# Side-chain substitutions in a minibinder for a family I36 peptidase inhibitor

The target is a peptidase inhibitor of family I36 from Nocardiopsis, or possibly one domain of it.

Target sequence: MPPSPASRRTGASALLTAAALGSVLLCPLPASAAPAQHCVGDADGSDQECFATYDQAIDAAQDRVGHTLAEQERALSGSRTGTLTAANDVIIGTYFEHGNYGGASFTLYGDNTCQGGDDIEFWFTFPPEWQGIISSAQPWARCSLWLHAGPDGTGDRDGPYRENTPDIGGHMNDRTVSTTLG

Starting binder sequence: QLKFTSDPEDVKKMIKLVRESKELEINEYYKKGKELGLSNNEIQYIIAMAKADFSEEEIIEFLKSL

The predicted pose of the binder on its target:
């Protein structure tokens, strides 16, 4: 069954407008083709918004907290956690659909930095479409992260994750319902 | 204390990658940064600082301070 000769178009596989495809749909579940979605939310559950790109979501998070991630993290690395960010909103963690920080993302912000010593500062239950999919995570603002199989920090848990975690491991993979941060 | 062992030229390559490859998926930045020998934490901060227009010198000084 020979294919027709060179009259066939080849080149132009994924066209130049990939952004348009990515913004159209986060359809529930044909598991094979979900477009990436990048969300920002307040850890108290009062705000959530989703964007077509990671950069848009991070820009939105930075707008909510009133400074860039870079400014936040530089200030925290040069001082104890109490000064610049104790009274300010801060970006506290980013969670990813796939390992190695791939796929969709969810970035949380809160109204203070984490104090260390693993005292929980935030409890957040992910929206339903985010439950059960988190595979990697990044703490910010000196936070440790825990992942929980039940809402509001209940059920089986894993953690703490105190640094970039490219693989949350088999225990909590595909089971995460909520996160706590401290 | 002496965890920053990366070549500053590799940091500069990573900064250039972040600035020129707009809207690349985050996992691709990490893949390329690991190929340059950078750690996950170095890559995390390079991404954040390069997108916020910090200079190469500021970023390298920050990484040295970790």
């Amino acid at each position: 069954m020979p294919p027709s000769p060179a009259s066939r178009r080849t080149g132009a596989s994924a066209l130049l407008t990939a952004a348009a495809l990515g913004s159209v749909l986060l359809c529930p579940l044909p598991a094979s083709a979900a477009p990436a979605q990048h969300c920002v939310g307040d850890a108290d559950g009062s705000d959530q918004e989703c964007f077509a790109t990671y950069d848009q979501a991070i820009d939105a998070a930075q707008d909510r907290v009133g400074h860039t991630l870079a400014e936040q993290e530089r200030a925290l690395s040069g001082s104890r956690t109490g000064t610049l960010t104790a009274a300010n909103d801060v970006i506290i963690g980013t969670y990813f659909e796939h390992g190695n920080y791939g796929g969709a993302s969810f970035t949380l912000y809160g109204d203070n930095t984490c104090q260390g010593g693993d005292d929980i500062e935030f409890w957040f239950t992910f929206p339903p479409e985010w439950q059960g999919i988190i595979s990697s995570a990044q703490p910010w603002a000196r936070c440790s992260l825990w992942l929980h199989a039940g809402p509001d920090g209940t059920g089986d848990r894993d953690g703490p994750y105190r640094e970039n975690t490219p693989d949350i491991g088999g225990h909590m993979n595909d089971r995460t319902v909520s996160t706590t941060l401290g | 204390q002496l965890k920053f062992t990366s070549d500053p030229e590799d940091v500069k390559k990573m900064i250039k990658l972040v600035r020129e490859s707009k809207e690349l998926e985050i996992n691709e930045y990490y893949k390329k940064g690991k190929e340059l020998g950078l750690s996950n934490n170095e890559i995390q901060y390079i991404i954040a600082m390069a997108k916020a227009d910090f200079s190469e010198e500021e970023i390298i000084e920050f990484l040295k301070s970790l």

All structures and binding changes here are computed by a model that judges predicted interfaces; none is measured.

## 1. Lysine in place of Asn27

Asn27, in the binder's second helix, lies against Gly102 in a target loop. With lysine here, predicted binding is much weaker than for the starting binder, which remains the parent sequence. The model finds no reliable bound arrangement. A positive charge may be poorly accommodated beside this loop, although the contacts do not establish a cause.

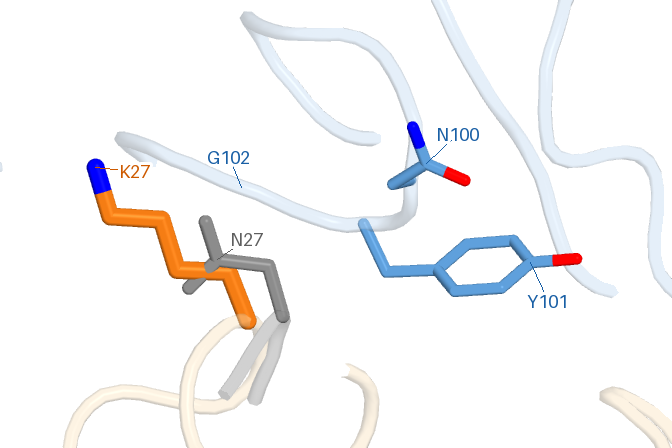
Lysine (orange) in place of binder Asn27 (gray), with target Asn100, Tyr101 and Gly102 (blue). Each close-up shows one of several predicted models, with close polar atoms joined by dashes; only those that persist from model to model count as bonds in the text.

## 2. Methionine in place of Ile26

Binder Ile26, also in the second helix, rests on the target's aromatic Tyr54 and Phe96. Substituting methionine leaves predicted affinity about the same, so the parent sequence stays.

Met26 keeps both contacts and also reaches target Tyr101, while binder Glu23 now sits near the like-charged Asp55 of the target. The aromatic patch seems to accept either a branched or a flexible hydrophobic side chain.

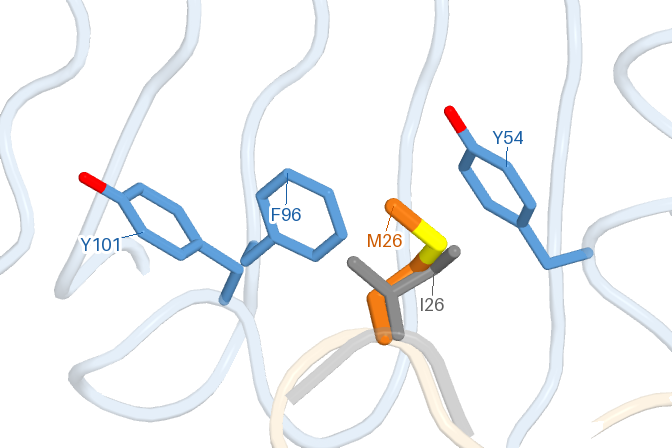
Methionine in place of binder Ile26, with target Tyr54, Phe96 and Tyr101.

## 3. Aspartate in place of Lys51

Lys51, in the binder's third helix, forms a salt bridge with target Asp55. Aspartate in its place is predicted to impair binding severely and is discarded. The binder has no dependable placement, probably because an attractive pair of charges has become a repulsive one.

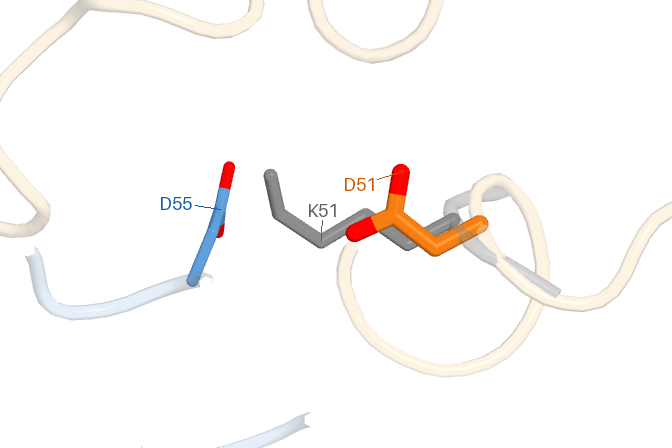
Aspartate in place of binder Lys51, with target Asp55.

## 4. Lysine in place of Asn27 and aspartate in place of Asn40

This variant pairs two binder substitutions. Asn27 contacts target Gly102, and Asn40, in the third helix, only grazes target Tyr101, Asn164 and Pro166. The modelled interaction gets weaker, and the pair is not kept.

Unlike the variant with Lys27 alone, this one adopts a defined pose. Lys27 lies on Gly102. Asp40 contacts Tyr101 and Asn164, hydrogen bonding to the former and, through its backbone, to the latter. Binder Ala48 also meets target Ala70. The loss is milder than in variant 1, suggesting that Asp40 partly offsets the lysine.

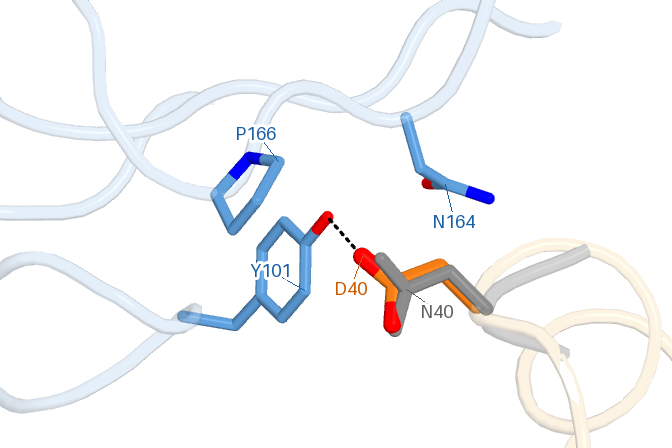
Aspartate in place of binder Asn40, with target Tyr101, Asn164 and Pro166.

## 5. Isoleucine in place of Tyr45

From the binder's third helix, Tyr45 leans on Glu73 in a target helix. Predicted affinity is far lower with isoleucine, and the tyrosine stays. No convincing complex emerges. A shorter, branched side chain presumably cannot cover the surface that the flat ring does.

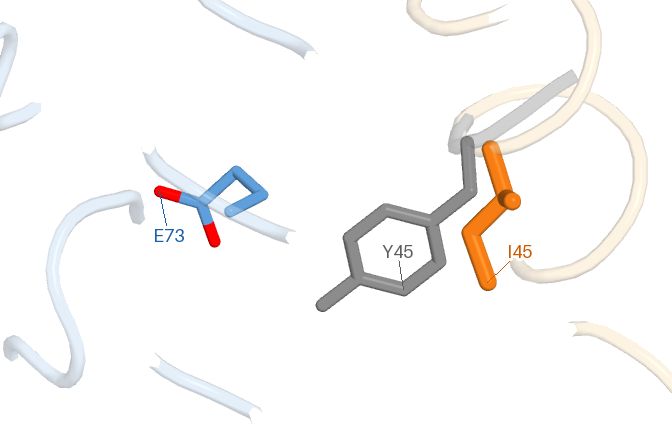
Isoleucine in place of binder Tyr45, with target Glu73.

## 6. Arginine in place of Tyr30

Tyr30, in the binder's second helix, packs against target Tyr101 and hydrogen bonds to target Gln138. The arginine variant is greatly inferior by the score and is dropped.

The model cannot settle on a pose. Arginine can donate hydrogen bonds, but its flexible, charged side chain is probably a poor replacement for a rigid ring that holds a polar group in position.

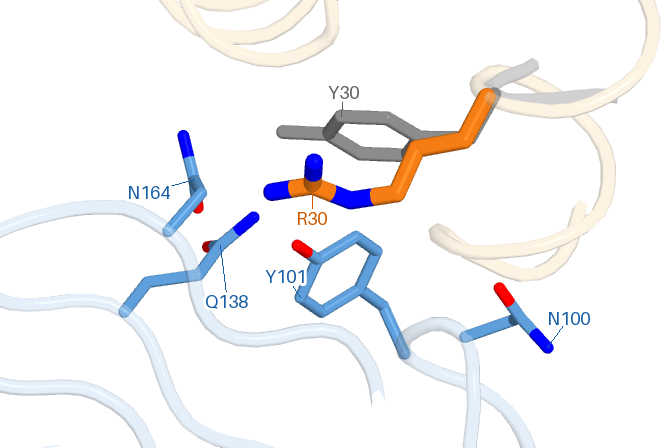
Arginine in place of binder Tyr30, laid onto the parent's pose, with target Asn100, Tyr101, Gln138 and Asn164.

## 7. Valine in place of Tyr30

Here valine replaces the same binder tyrosine, the partner of target Tyr101 and Gln138. Predicted binding is much weaker, leaving the parent sequence unchanged. Again the binder's position is uncertain. Valine is short and has no hydroxyl, so hydrophobic character alone appears insufficient at this site.

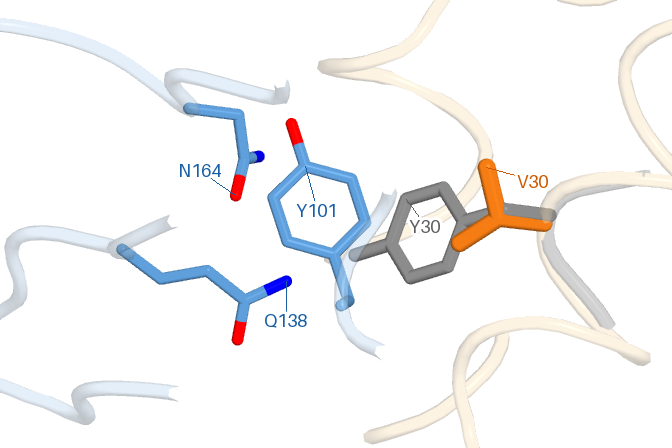
Valine in place of binder Tyr30, laid onto the parent's pose, with target Tyr101, Gln138 and Asn164.

## 8. Valine in place of Tyr30 and methionine in place of Ala48

Binder Tyr30 engages target Tyr101 and Gln138, whereas Ala48, in the binder's third helix, makes only marginal contact with target Leu69, Ala70 and Trp140. Together the substitutions are predicted to impair binding, and neither is carried forward.

The decline is smaller than with Val30 alone. There is still no trustworthy pose, however, so no contact can be cited to explain the difference.

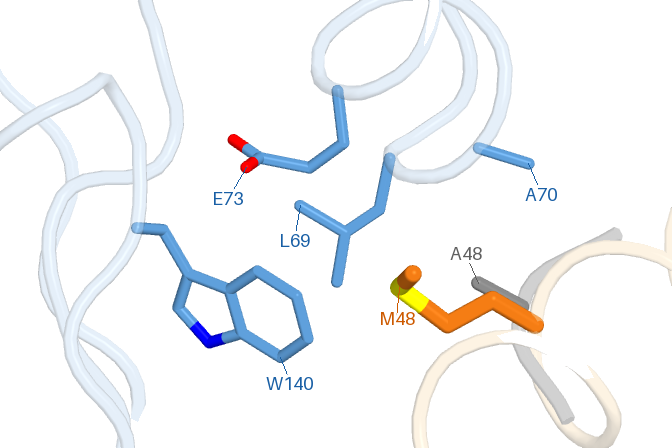
Methionine in place of binder Ala48, with target Leu69, Ala70, Glu73 and Trp140.

## 9. Methionine in place of Ile26 and aspartate in place of Asn40

Binder Ile26 sits on target Tyr54 and Phe96, and binder Asn40 skims target Tyr101, Asn164 and Pro166. With both replaced, the modelled interaction gets much stronger. This variant becomes the parent sequence.

Met26 keeps the same two aromatic partners. Asp40 hydrogen bonds to Tyr101 and packs against both it and Asn164; a carboxylate is a good acceptor for a tyrosine hydroxyl. Since Met26 alone made little difference, Asp40 is the likelier source of the gain. It is not tested singly, though, and the two may cooperate.

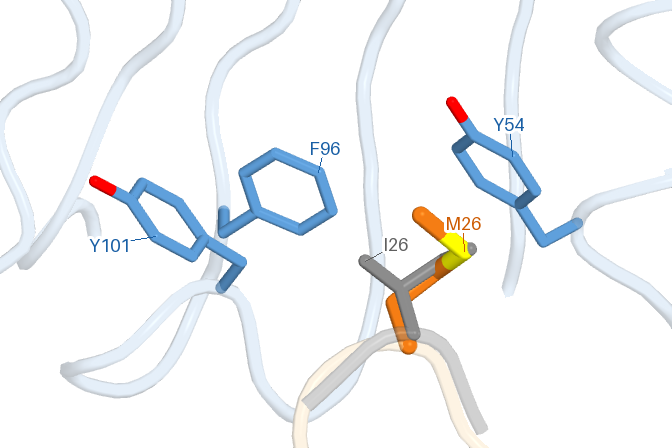
Methionine in place of binder Ile26, with target Tyr54, Phe96 and Tyr101.

## 10. Aspartate in place of Met26

In the new parent sequence, binder Met26 covers target Tyr54 and Phe96. Aspartate makes predicted affinity far lower, so methionine is retained. The complex has no well-supported pose. Burying a carboxylate against aromatic rings would strip it of water with little in return, which may explain why isoleucine and methionine suit this site better.

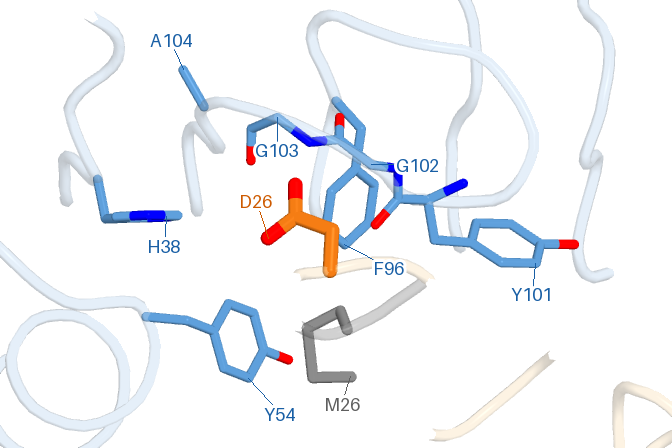
Aspartate in place of binder Met26, laid onto the parent's pose, with target residues including Tyr54, Phe96 and Tyr101.

## 11. Phenylalanine in place of Asn27

Binder Asn27 touches target Gly102 and now also shares a backbone-to-backbone hydrogen bond with target Tyr101. With phenylalanine, predicted binding is essentially unchanged, and the substitution is not adopted.

The ring rests on target Asn100 instead of Gly102, and the backbone bond persists. Bulk is apparently tolerated here, which points to charge as the more likely problem with lysine.

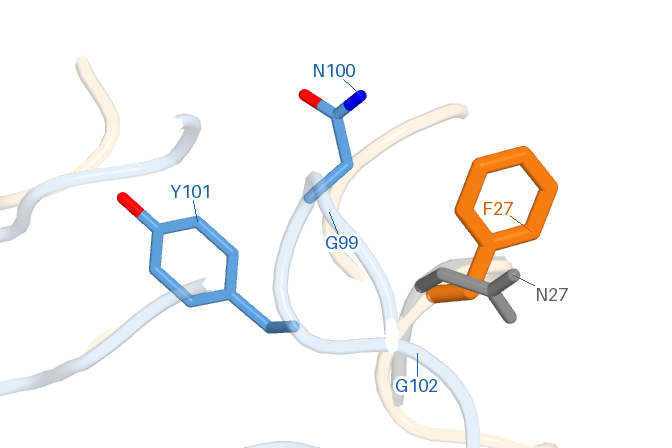
Phenylalanine in place of binder Asn27, with target Gly99, Asn100, Tyr101 and Gly102.

## 12. Leucine in place of Asp40

Binder Asp40 hydrogen bonds to target Tyr101 and fits against that residue and Asn164. Changing it to leucine makes the modelled interaction much weaker, and aspartate stays.

Leu40 touches target Asn164 and Pro166 but loses Tyr101. Leucine has a similar branched shape without the oxygen atoms, so the result supports the inference that the polar link to Tyr101 matters.

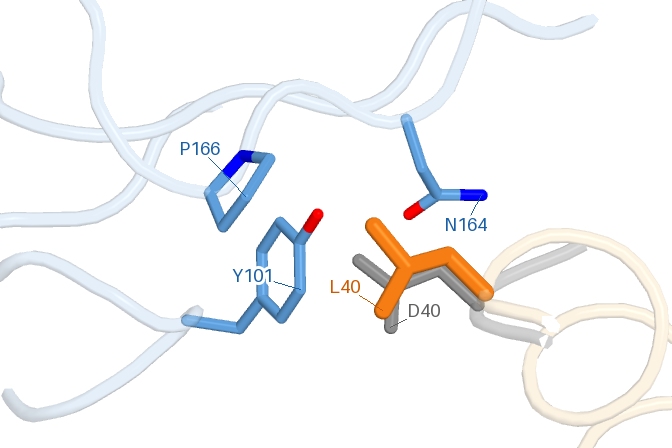
Leucine in place of binder Asp40, with target Tyr101, Asn164 and Pro166.

## 13. Phenylalanine in place of Met49

Met49, in the binder's third helix, contacts Ala70 on a target helix. Phenylalanine is predicted to improve binding, and it joins Met26 and Asp40 in the parent sequence.

Phe49 keeps Ala70 and extends to target Arg74. The broad, rigid ring probably covers this helix face more fully, and aromatic rings often pack well against arginine.

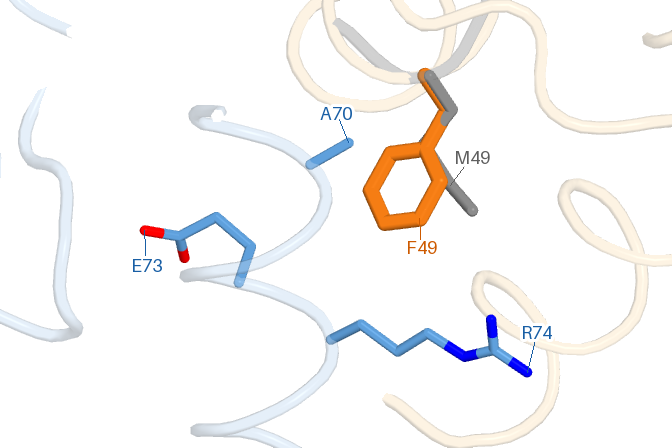
Phenylalanine in place of binder Met49, with target Ala70, Glu73 and Arg74.

## 14. Glutamate in place of Tyr30

Binder Tyr30 still lies against target Tyr101 and bonds to target Gln138. With glutamate, predicted binding is far weaker, so the parent sequence is kept.

The binder shifts, and Glu30 finds no consistent partner. Binder Asp40 loses its packing on target Asn164, while binder Asn41 and Gln44 lose their hydrogen bonds to Asn164 and the target's Pro139 backbone, respectively. Taken with the arginine and valine results, this suggests that Tyr30 helps position the whole interface.

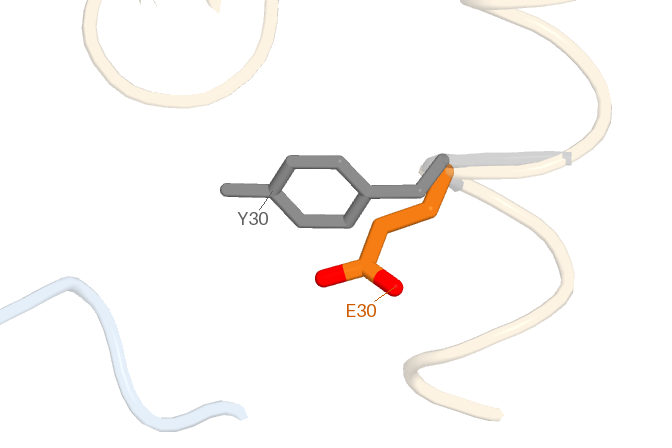
Glutamate in place of binder Tyr30, with the old binder laid onto the new pose and no target residue near enough to draw.

## 15. Isoleucine in place of Asn27

Binder Asn27 has its contact with target Gly102 and its backbone bond to target Tyr101. The isoleucine variant is about level with the parent sequence by the score, and asparagine remains.

Ile27 packs against target Asn100 and Gly102, but the backbone bond is no longer seen. The extra packing may compensate, or the bond may contribute little. Either way, the site seems to accept varied uncharged side chains.

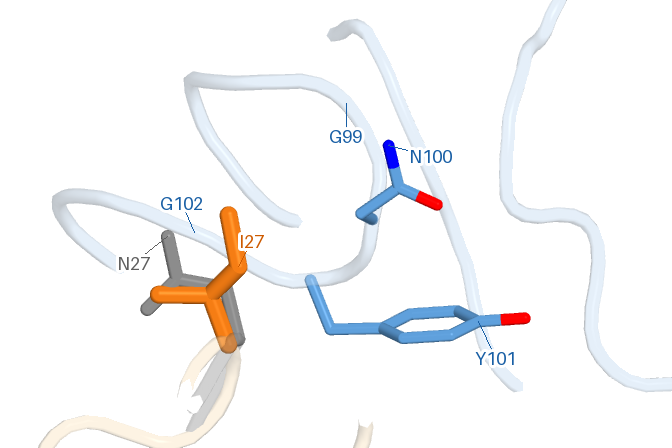
Isoleucine in place of binder Asn27, with target Gly99, Asn100, Tyr101 and Gly102.

## 16. Alanine in place of Glu23 and methionine in place of Phe54

Both positions lie in binder loops. Glu23 touches target Thr53 and sits near the like-charged target Asp55; Phe54 lies on target Ala70 and Arg74. Predicted affinity hardly moves, and the pair is not adopted.

Ala23 has no lasting target contact, and Met54 keeps only Arg74. Binder Ala48 gains target Leu69, and binder Phe49 gains target Glu73. Relief of repulsion might balance lost packing, but the separate effects are unknown.

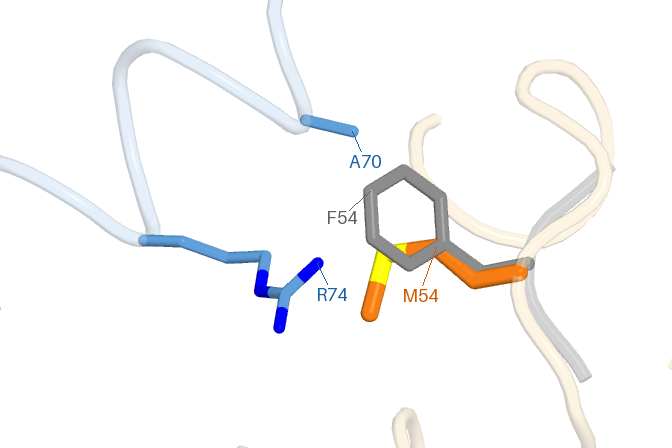
Methionine in place of binder Phe54, with target Ala70 and Arg74.

## 17. Isoleucine in place of Gln44 and leucine in place of Ala52

Both residues belong to the binder's third helix. Gln44 hydrogen bonds to target Asn164 and the Pro139 backbone, and packs against target Trp140 and Asn164. Ala52 just brushes target Thr68 and Ala70. The substitutions are predicted to impair binding greatly and are discarded.

No credible pose remains. Isoleucine cannot make glutamine's side-chain hydrogen bonds, and leucine may crowd the target, but the blame cannot be divided between them.

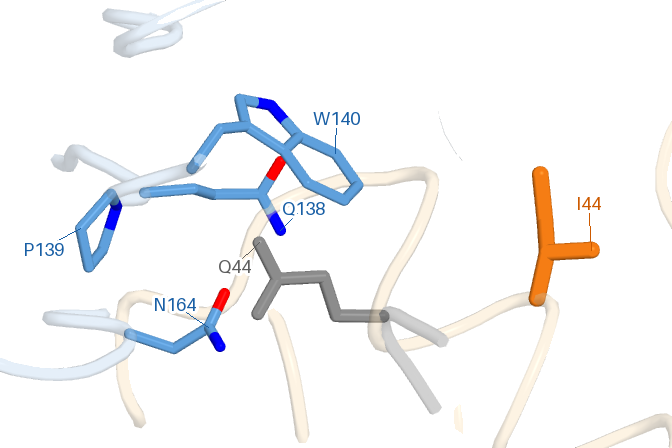
Isoleucine in place of binder Gln44, laid onto the parent's pose, with target Gln138, Pro139, Trp140 and Asn164.

## The resulting design

The best design is variant 13, carrying Met26, Asp40 and Phe49. Its interface is confidently modelled, and its predicted binding is much stronger than that of the starting binder.

Final binder sequence: QLKFTSDPEDVKKMIKLVRESKELEMNEYYKKGKELGLSDNEIQYIIAFAKADFSEEEIIEFLKSL

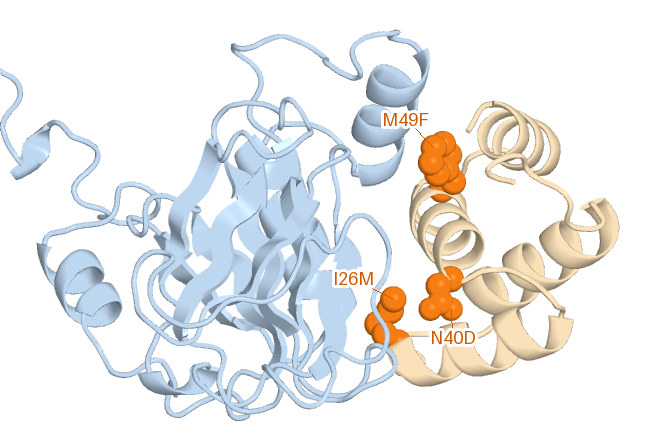
The final complex, with the target pale blue, the binder pale orange and the substituted side chains as orange spheres.

## What the predictions favor against this target

Around target Tyr101, Gln138, Pro139 and Asn164, the predictions favor precisely placed polar groups: tyrosine at binder position 30 and aspartate at 40. Binder Asn41 and Gln44 complete this hydrogen-bond network, although neither was changed alone.

Along the target helix bearing Ala70, Glu73 and Arg74, they favor aromatic cover from binder Tyr45 and Phe49, with Phe54 and Phe62 alongside. Binder position 26 calls for a hydrophobic side chain against target Tyr54 and Phe96, and position 51 for a positive charge opposite target Asp55. Position 27 is more permissive, accepting asparagine, phenylalanine or isoleucine.

The predictions argue against lysine at binder position 27, aspartate at 26 or 51, leucine at 40, isoleucine at 45, and the combination of Ile44 with Leu52. They also favor leaving binder Tyr30 in place, since positive, negative and small hydrophobic replacements all sharply weaken the modelled interaction.